# Designing a minibinder for a GNAT family acetyltransferase from Bacteroidales

Target sequence: MIRKGIFDDAAAIAEIFNYYVQTSTVIFSNTLLSADDMKQKLAPIVGQFPFYVWEEDGKVLGYCYAHKFHPDPVYAETWELTAYLDKNATGKGIGTKLLRFLIEQCRLAGAHTLVTFVTGGNEPCERMMTSLGFVQTGIIRQSGHKFNQYLDDVIYQLLL

Starting binder: MEELLEELEDLIDNAEGYSEEVKEEAREIVREIYEEYKDGDVEEFFDGAIEYLIEVARDPRRRKLPVVELVFDALTLAVRKALEARR

Structure prediction before any mutation:
């Protein structure tokens, strides 16, 4: 079930985040986060931006939130989206349900443009962005370096 | 399922920090959700309720942040309680 995310979700969110850090290119980071590190990452989000989790039987299976695209006030209505699922929760439509709800909450809260970055070659995620109405607006080639390979950031936008 | 509707309306009635106008609009939406999805089980009801609330959020005539927020909060509390009671 979808519900509001809270600070106490930080440990479960860190476990999901760390899995992808260690095993994939979908997160451009090599740094594992503690629960306290994740709380710090969530601090500018909780109570300020839309933030939801998918929970089943007391277990967090996914999370999503919006955050500032850029600190300059001219960008205040441009938000970046983040969403990740537990590895065993993928392929069940949970990601689409989370993001569809998040998008509408961002609209209600005053966002004008939503932006997300997808690792080049992540075709399932790219298809999901397109199905949600996002349009590819650019590629930053070889912006990331992980597992001894260069990675592209593909930029997607939804104009609200 | 009638017990779920009663719980939802009770949660809305007793919510703090909302005007009576917001509460009235939230109750209207909850009744519409109930009439459309009452034939499903609790999980099917919640899935349908979230889809319905997405459509409310897309409708310029009805989309109001406090109304959508109150309905969502009531839905999550009532449905979570109903699912826990089955254990």
């Amino acid at each position: 079930m979808i519900r509001k995310g809270i600070f106490d979700d930080a440990a479960a969110i860190a476990e999901i985040f760390n899995y992808y850090v260690q095993t994939s290119t979908v997160i451009f980071s090599n740094t594992l986060l503690s629960a306290d590190d994740m709380k710090q990452k969530l601090a500018p989000i909780v109570g300020q931006f839309p933030f939801y989790v998918w929970e089943e039987d007391g277990k967090v299976l996914g999370y999503c939130y919006a955050h500032k695209f850029h600190p300059d006030p001219v960008y205040a209505e441009t938000w970046e989206l983040t969403a990740y699922l537990d590895k065993n929760a993928t392929g069940k439509g949970i990601g689409t349900k989370l993001l569809r709800f998040l998008i509408e909450q961002c609209r209600l809260a005053g966002a004008h443009t939503l932006v997300t970055f997808v690792t080049g070659g992540n075709e399932p995620c790219e298809r999901m962005m397109t199905s949600l109405g996002f349009v590819q607006t650019g590629i930053i080639r070889q912006s990331g370096h992980k597992f001894n390979q260069y990675l592209d950031d593909v930029i997607y936008q939804l104009l609200l | 399922m009638e017990e779920l509707l009663e719980e939802l309306e009770d949660l809305i009635d007793n919510a703090e920090g909302y005007s009576e106008e917001v509460k009235e609009e939230a109750r209207e939406i909850v009744r519409e959700i109930y009439e459309e999805y009452k034939d499903g089980d609790v999980e099917e009801f919640f899935d349908g309720a979230i889809e319905y609330l997405i459509e409310v959020a897309r409708d310029p005539r009805r989309r109001k942040l406090p109304v959508v927020e109150l309905v969502f909060d009531a839905l999550t509390l009532a449905v979570r309680k109903a699912l826990e009671a089955r254990r």

Every structure here, and every verdict on binding, comes from computation rather than measurement.

## Helix 4 and the target's strands

What happens when the binder's phenylalanine 72 is mutated to tyrosine?

Prediction: a large loss against the starting design, our first incumbent. Phe72, on helix 4, rests against the target's Ile2, Arg3, Tyr52 and Phe101. With tyrosine, no reliable placement of the binder emerges. This largely nonpolar site may have neither room nor a hydrogen-bond partner for the added hydroxyl.

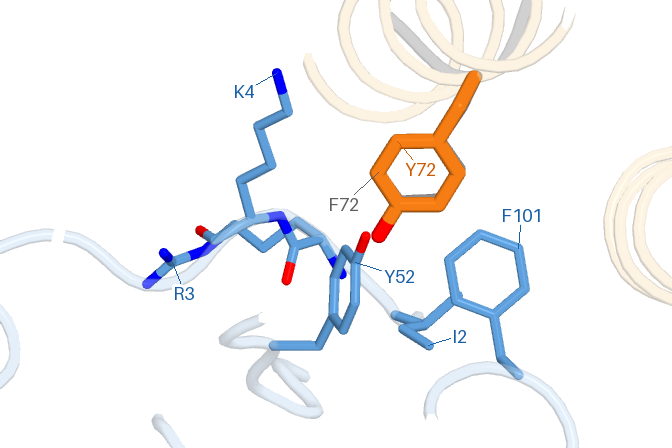
Phenylalanine 72 to tyrosine, overlaid on the earlier pose near the target's Ile2, Tyr52 and Phe101, with the old side chain gray, the new one orange and target residues blue. Only one of the repeated predictions is pictured each time, with dashes for its possible hydrogen bonds; the text follows the consensus of the predictions, so the two can differ.

What about mutating the binder's phenylalanine 72 to leucine?

Prediction: again a large loss, with the binder's position uncertain. Leucine is hydrophobic but lacks the broad, flat ring. Together, the two mutations suggest that this site selects for shape as well as nonpolar character.

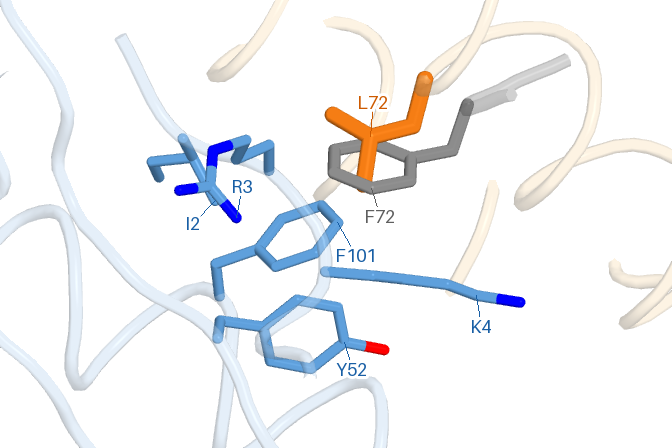
Phenylalanine 72 to leucine, with the target's Ile2, Tyr52 and Phe101.

## The face of helix 3

How does the binder fare with isoleucine 54 changed to valine?

Prediction: binding is reduced. Ile54 lies against Arg100 and Phe101 on the target's helix. Valine, one carbon smaller, keeps Phe101 but trades Arg100 for Glu104, and probably fills the space less snugly.

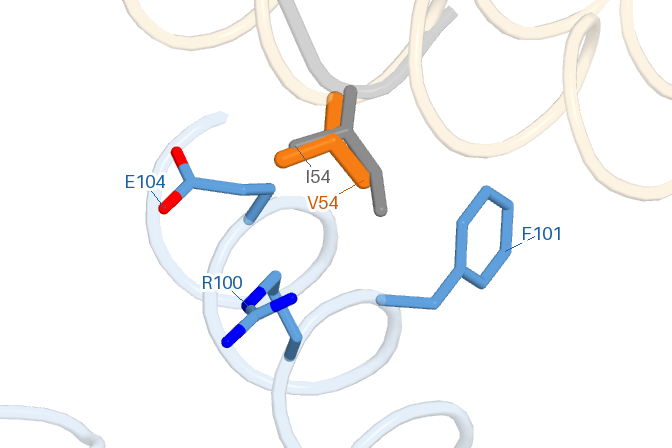
Isoleucine 54 to valine, with the target's Arg100, Phe101 and Glu104.

What if the binder takes both phenylalanine 46 to asparagine and aspartate 47 to glutamine?

Prediction: a large loss. In the incumbent, Phe46 covers the target's Met1 and Ile2, while Asp47 grazes the target's Lys97. The new design has no dependable docked arrangement. It gives up both a hydrophobic ring and a negative charge, and either could be responsible.

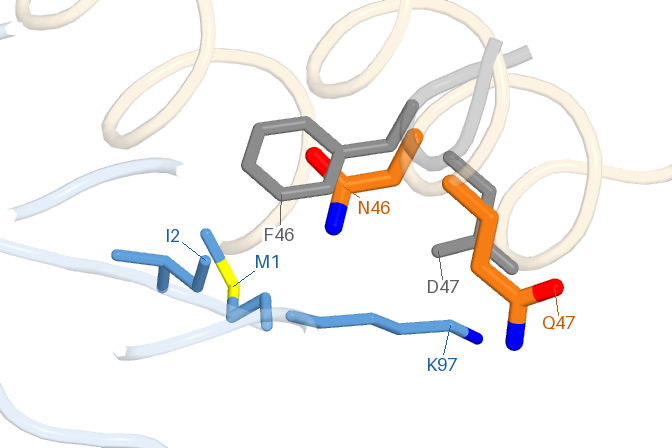
Phenylalanine 46 to asparagine and aspartate 47 to glutamine, with the target's Met1, Ile2 and Lys97.

Does mutating the binder's glutamate 55 to tyrosine make a difference?

Prediction: binding is essentially unchanged, and the incumbent stays. Glu55 only brushes the target's Arg100, and tyrosine finds no lasting partner. The binder's Ile54 picks up the target's Glu104 without evident benefit. Position 55 seems peripheral.

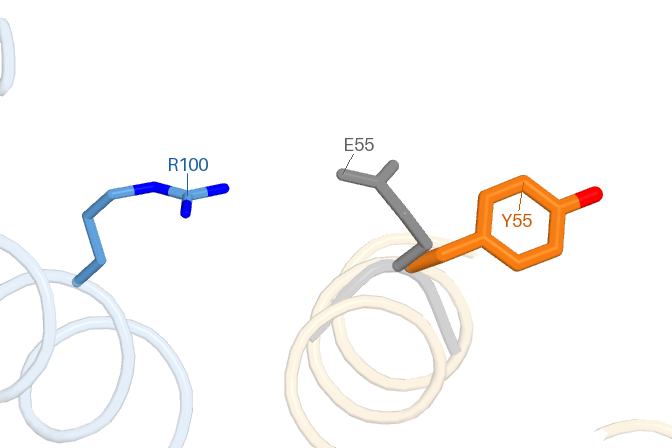
Glutamate 55 to tyrosine, with the target's Arg100.

What follows from changing the binder's isoleucine 50 to glutamate?

Prediction: binding is greatly reduced. Ile50 nestles against the target's Ile2 and Phe101, whereas the glutamate design cannot be placed with confidence. Burying a charge among nonpolar groups means stripping away its water, a likely cost here.

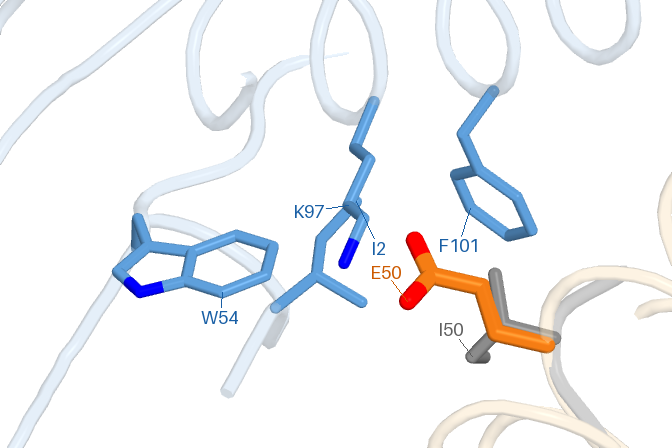
Isoleucine 50 to glutamate, overlaid on the earlier pose near the target's Ile2, Trp54, Lys97 and Phe101.

How does the binder respond to the mutation of glutamate 51 to aspartate?

Prediction: little change. Glu51 forms a salt bridge with the target's Arg100, and the shorter aspartate pairs with both Arg100 and Lys97. That target lysine also gains a backbone hydrogen bond with the binder's Asp47 and contact with its Ile50. Extra contacts need not add up to a gain, and the incumbent stays.

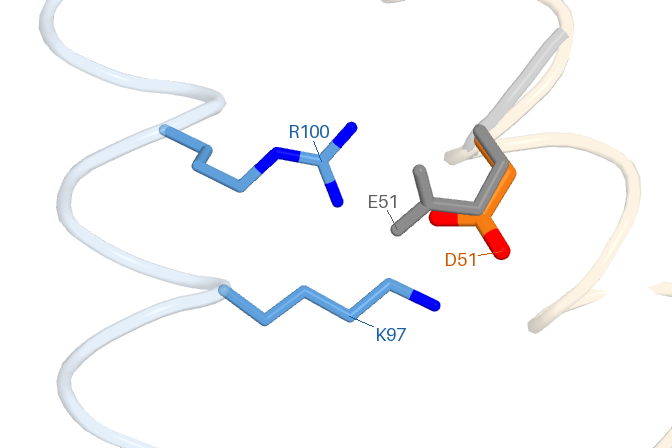
Glutamate 51 to aspartate, with the target's Lys97 and Arg100.

And if the binder's glutamate 51 is mutated to lysine?

Prediction: a loss. The salt bridge to the target's Arg100 disappears, and lysine makes no steady contact in its place. A positive charge is plausibly unwelcome near the target's Lys97 and Arg100.

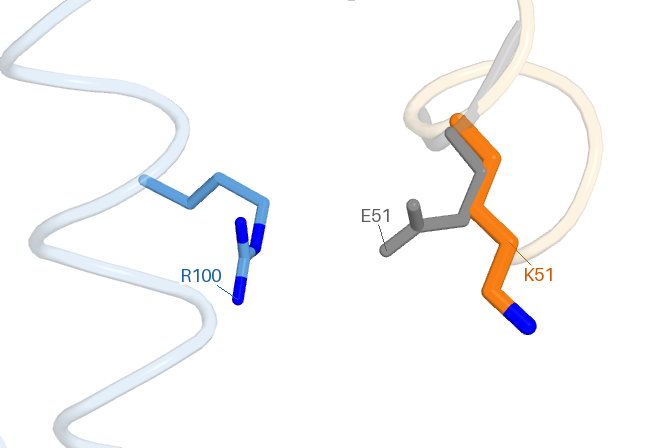
Glutamate 51 to lysine, with the target's Arg100.

## Around the loop between helices 3 and 4

What does leucine 65 to lysine do to the binder?

Prediction: a gain, making this design the incumbent. Leu65, on helix 4, hardly reaches the target's Leu108, while lysine settles against it. Lysine's long hydrocarbon stem may supply the packing while its charged tip stays in water.

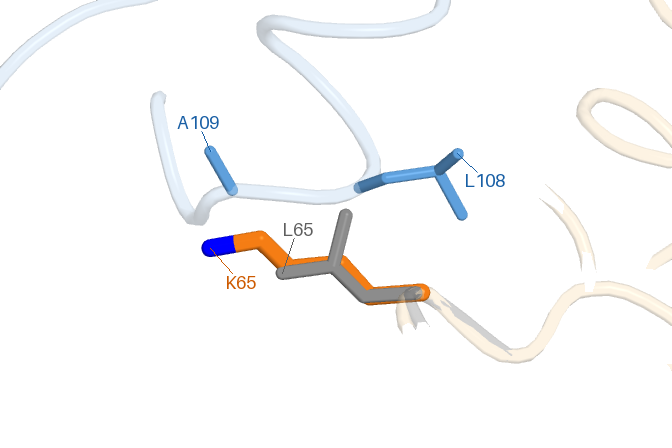
Leucine 65 to lysine, with the target's Leu108 and Ala109.

With Lys65 in the binder, what comes of alanine 57 to methionine together with valine 68 to isoleucine?

Prediction: binding is greatly improved, and both mutations pass into the new incumbent. On helix 3, Ala57 touches the target's Glu104 and Leu108; methionine instead spans Phe101, Glu104 and Gln105. On helix 4, Ile68 keeps valine's contact with the target's Leu108, while the binder's Phe46 and Ile50 lose the target's Ile2. Larger nonpolar side chains probably fill space along the target's helix, though this design cannot divide the credit between them.

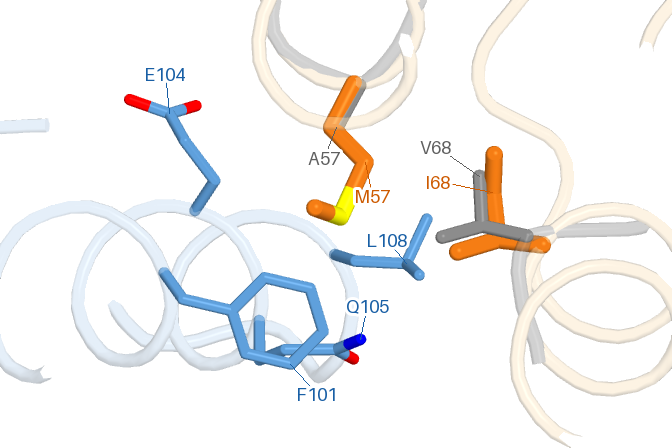
Alanine 57 to methionine and valine 68 to isoleucine, with the target's Phe101, Glu104, Gln105 and Leu108.

What is the effect of mutating the binder's arginine 63 to tyrosine?

Prediction: a large loss. Arg63, in the loop, lies against the target's Arg107 and Leu108, despite sharing Arg107's charge. Tyrosine keeps only Leu108, and new contacts from the binder's Met57 to Leu108 and Thr76 to the target's Arg3 do not compensate. Arginines can stack on one another, so the packing may be worth more than the repulsion costs.

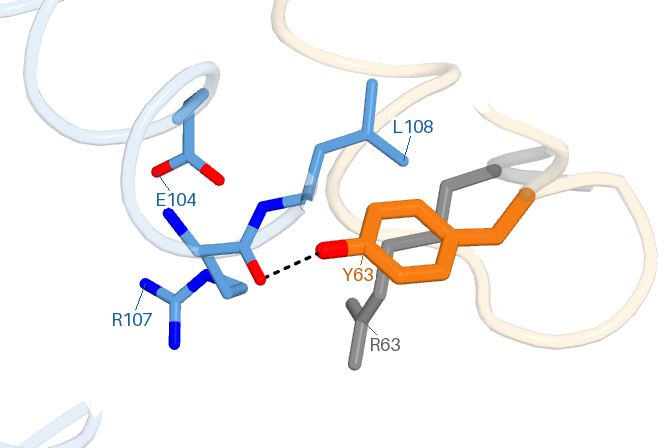
Arginine 63 to tyrosine, with the target's Glu104, Arg107 and Leu108.

## Across both binding helices

How does a binder with isoleucine 50 to methionine and threonine 76 to methionine compare?

Prediction: binding falls far below the incumbent's. Met50 touches the target's Phe101 as isoleucine does, and Met76, on helix 4, adds the target's Arg3 to threonine's contact with Met1. The binder's Met57 loses the target's Gln105. These modest shifts do not explain so large a predicted loss, and neither mutation can be singled out.

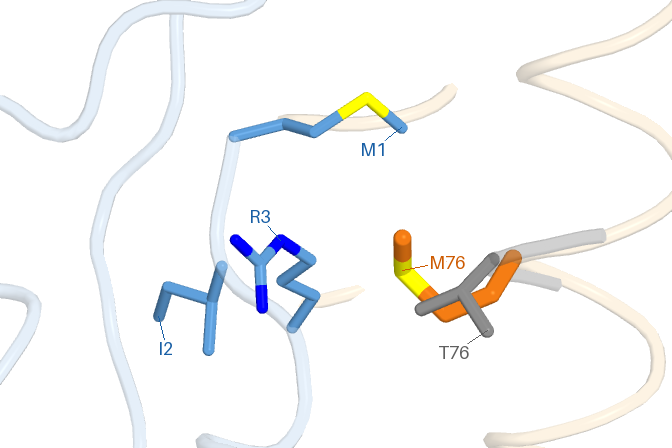
Threonine 76 to methionine, with the target's Met1, Ile2 and Arg3.

What about pairing isoleucine 50 to serine with arginine 80 to lysine in the binder?

Prediction: a large loss. Small, polar serine gives up isoleucine's contact with the target's Phe101. Arg80, on helix 4, forms a salt bridge with the target's Glu55, which lysine fails to hold despite its matching charge. The binder's Phe72 also loses the target's Lys4. Both mutations remove contacts, so both may contribute.

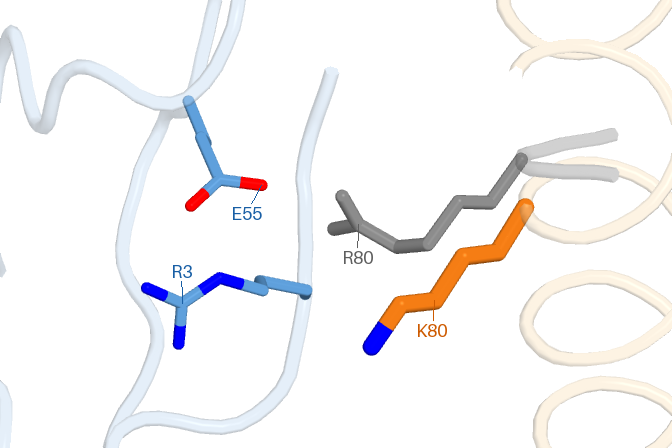
Arginine 80 to lysine, with the target's Arg3 and Glu55.

What happens with the binder's aspartate 47 mutated to proline?

Prediction: binding is sharply reduced. In this incumbent, Asp47 makes a salt bridge with the target's Lys97, while proline has no stable target contact. Proline also lacks the backbone hydrogen that a helix needs, so distortion of helix 3 may add to the cost of the missing charge.

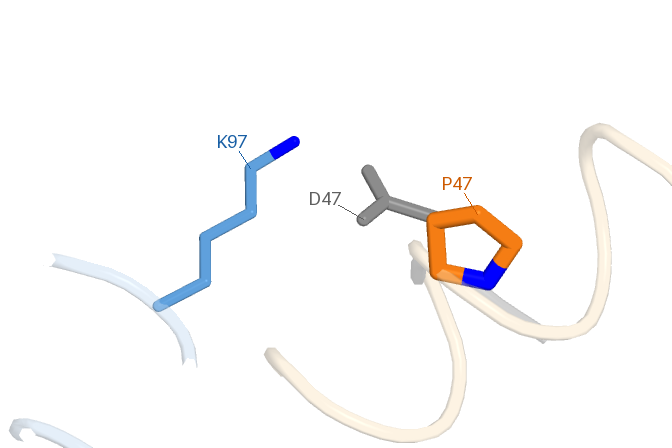
Aspartate 47 to proline, with the target's Lys97.

How does isoleucine 54 to methionine affect the binder?

Prediction: a loss. Methionine retains the target's Arg100 and Phe101 and adds Glu104. The binder's Phe46 and Ile50 regain the target's Ile2, but its Arg63 slips off the target's Arg107. Since the smaller valine also brings a predicted loss, isoleucine's particular size and branching seem to suit this spot.

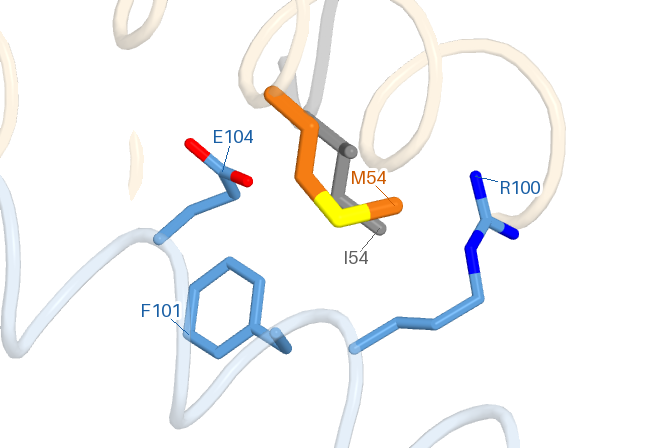
Isoleucine 54 to methionine, with the target's Arg100, Phe101 and Glu104.

What if the binder's arginine 80 is changed to isoleucine?

Prediction: binding is reduced. Isoleucine only skims the target's Met1. It removes a positive charge near the target's Arg3, but also the salt bridge with the target's Glu55, which appears to matter more. The earlier lysine design lacks that bridge too.

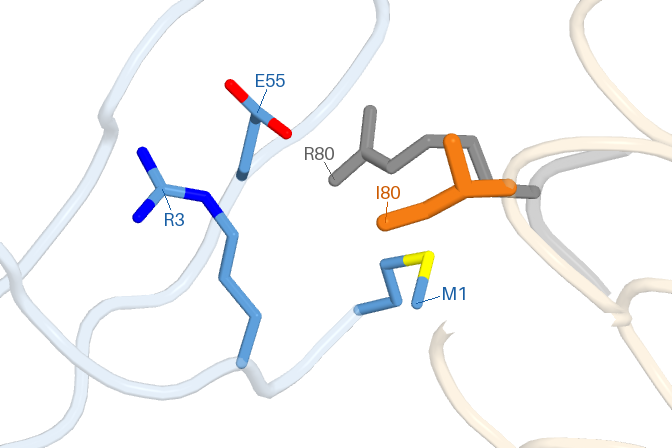
Arginine 80 to isoleucine, with the target's Met1, Arg3 and Glu55.

Where does glutamate 51 to asparagine leave the binder?

Prediction: about level with the incumbent, which stays. Neutral asparagine replaces the salt bridge to the target's Arg100 with a glancing touch, so that bridge looks dispensable. The predicted loss with lysine therefore more likely reflects the added positive charge than the missing negative one.

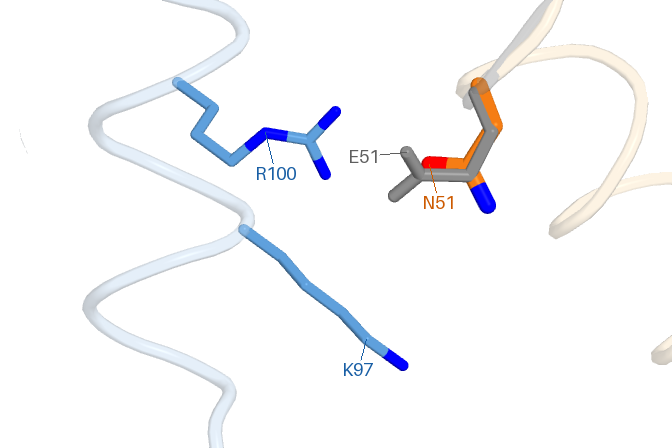
Glutamate 51 to asparagine, with the target's Lys97 and Arg100.

What results from serine 19 to aspartate along with methionine 57 to alanine in the binder?

Prediction: a loss. Position 19, in a loop, has no persistent target contact with either side chain. Alanine at 57 touches the target's Glu104 and Leu108 but gives up Phe101 and Gln105, while the binder's Phe46 and Ile50 return to the target's Ile2. This points to Met57 as a contributor to predicted binding, though an indirect effect of Asp19 cannot be excluded.

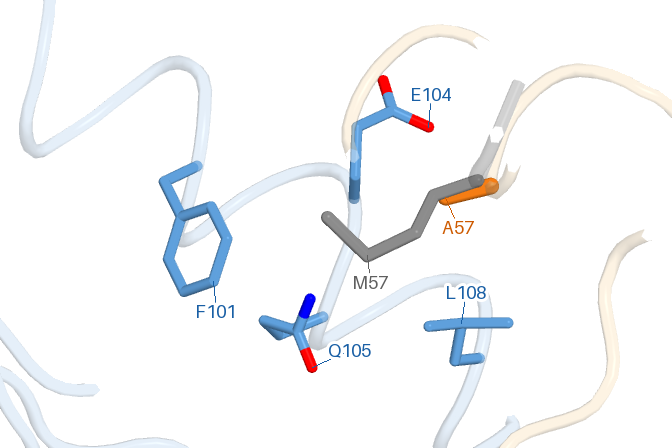
Methionine 57 to alanine, with the target's Phe101, Glu104, Gln105 and Leu108.

## The whole interface

The best design overall carries alanine 57 to methionine, leucine 65 to lysine and valine 68 to isoleucine. Its interface is modelled with confidence, and its predicted binding is greatly improved over the start.

Final binder: MEELLEELEDLIDNAEGYSEEVKEEAREIVREIYEEYKDGDVEEFFDGAIEYLIEVMRDPRRRKKPVIELVFDALTLAVRKALEARR

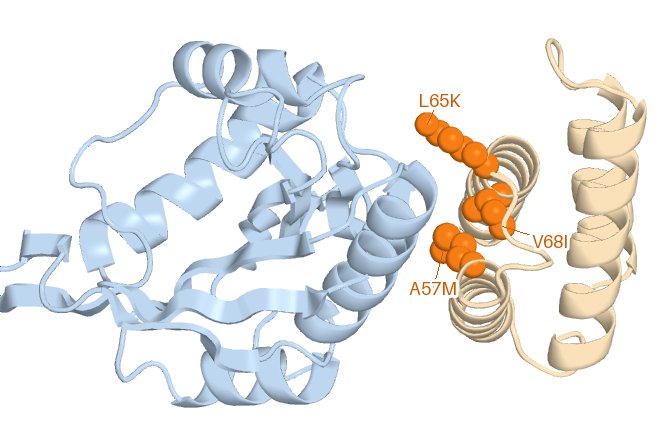
The final complex, with the target pale blue, the binder pale orange and the side chains that differ from the start as orange spheres.

The predictions favor a closely fitted nonpolar center around the target's Phe101. The binder supplies it with phenylalanine at 72, which also reaches the target's strands, and isoleucine at 50 and 54. Phe46, against the target's Met1, is worth retaining, although it is never tested alone. Along the target's helix toward Leu108, they favor side chains with enough reach to pack: methionine at binder position 57 paired with isoleucine at 68, lysine at 65 and arginine at 63.

Among the charged contacts, the predictions favor the binder's Asp47 facing the target's Lys97, and its Arg80 facing the target's Glu55. Binder position 51 accepts an acidic or neutral polar side chain, and 55 tolerates tyrosine. The binder's Glu69 and Asp73 pair with the target's Lys4, but their importance is untested.

The predictions advise against a charge at binder position 50, a positive charge at 51, proline at 47 and tyrosine at 63. They also disfavor seemingly conservative swaps at 54 and 72, where this target appears to want a specific shape.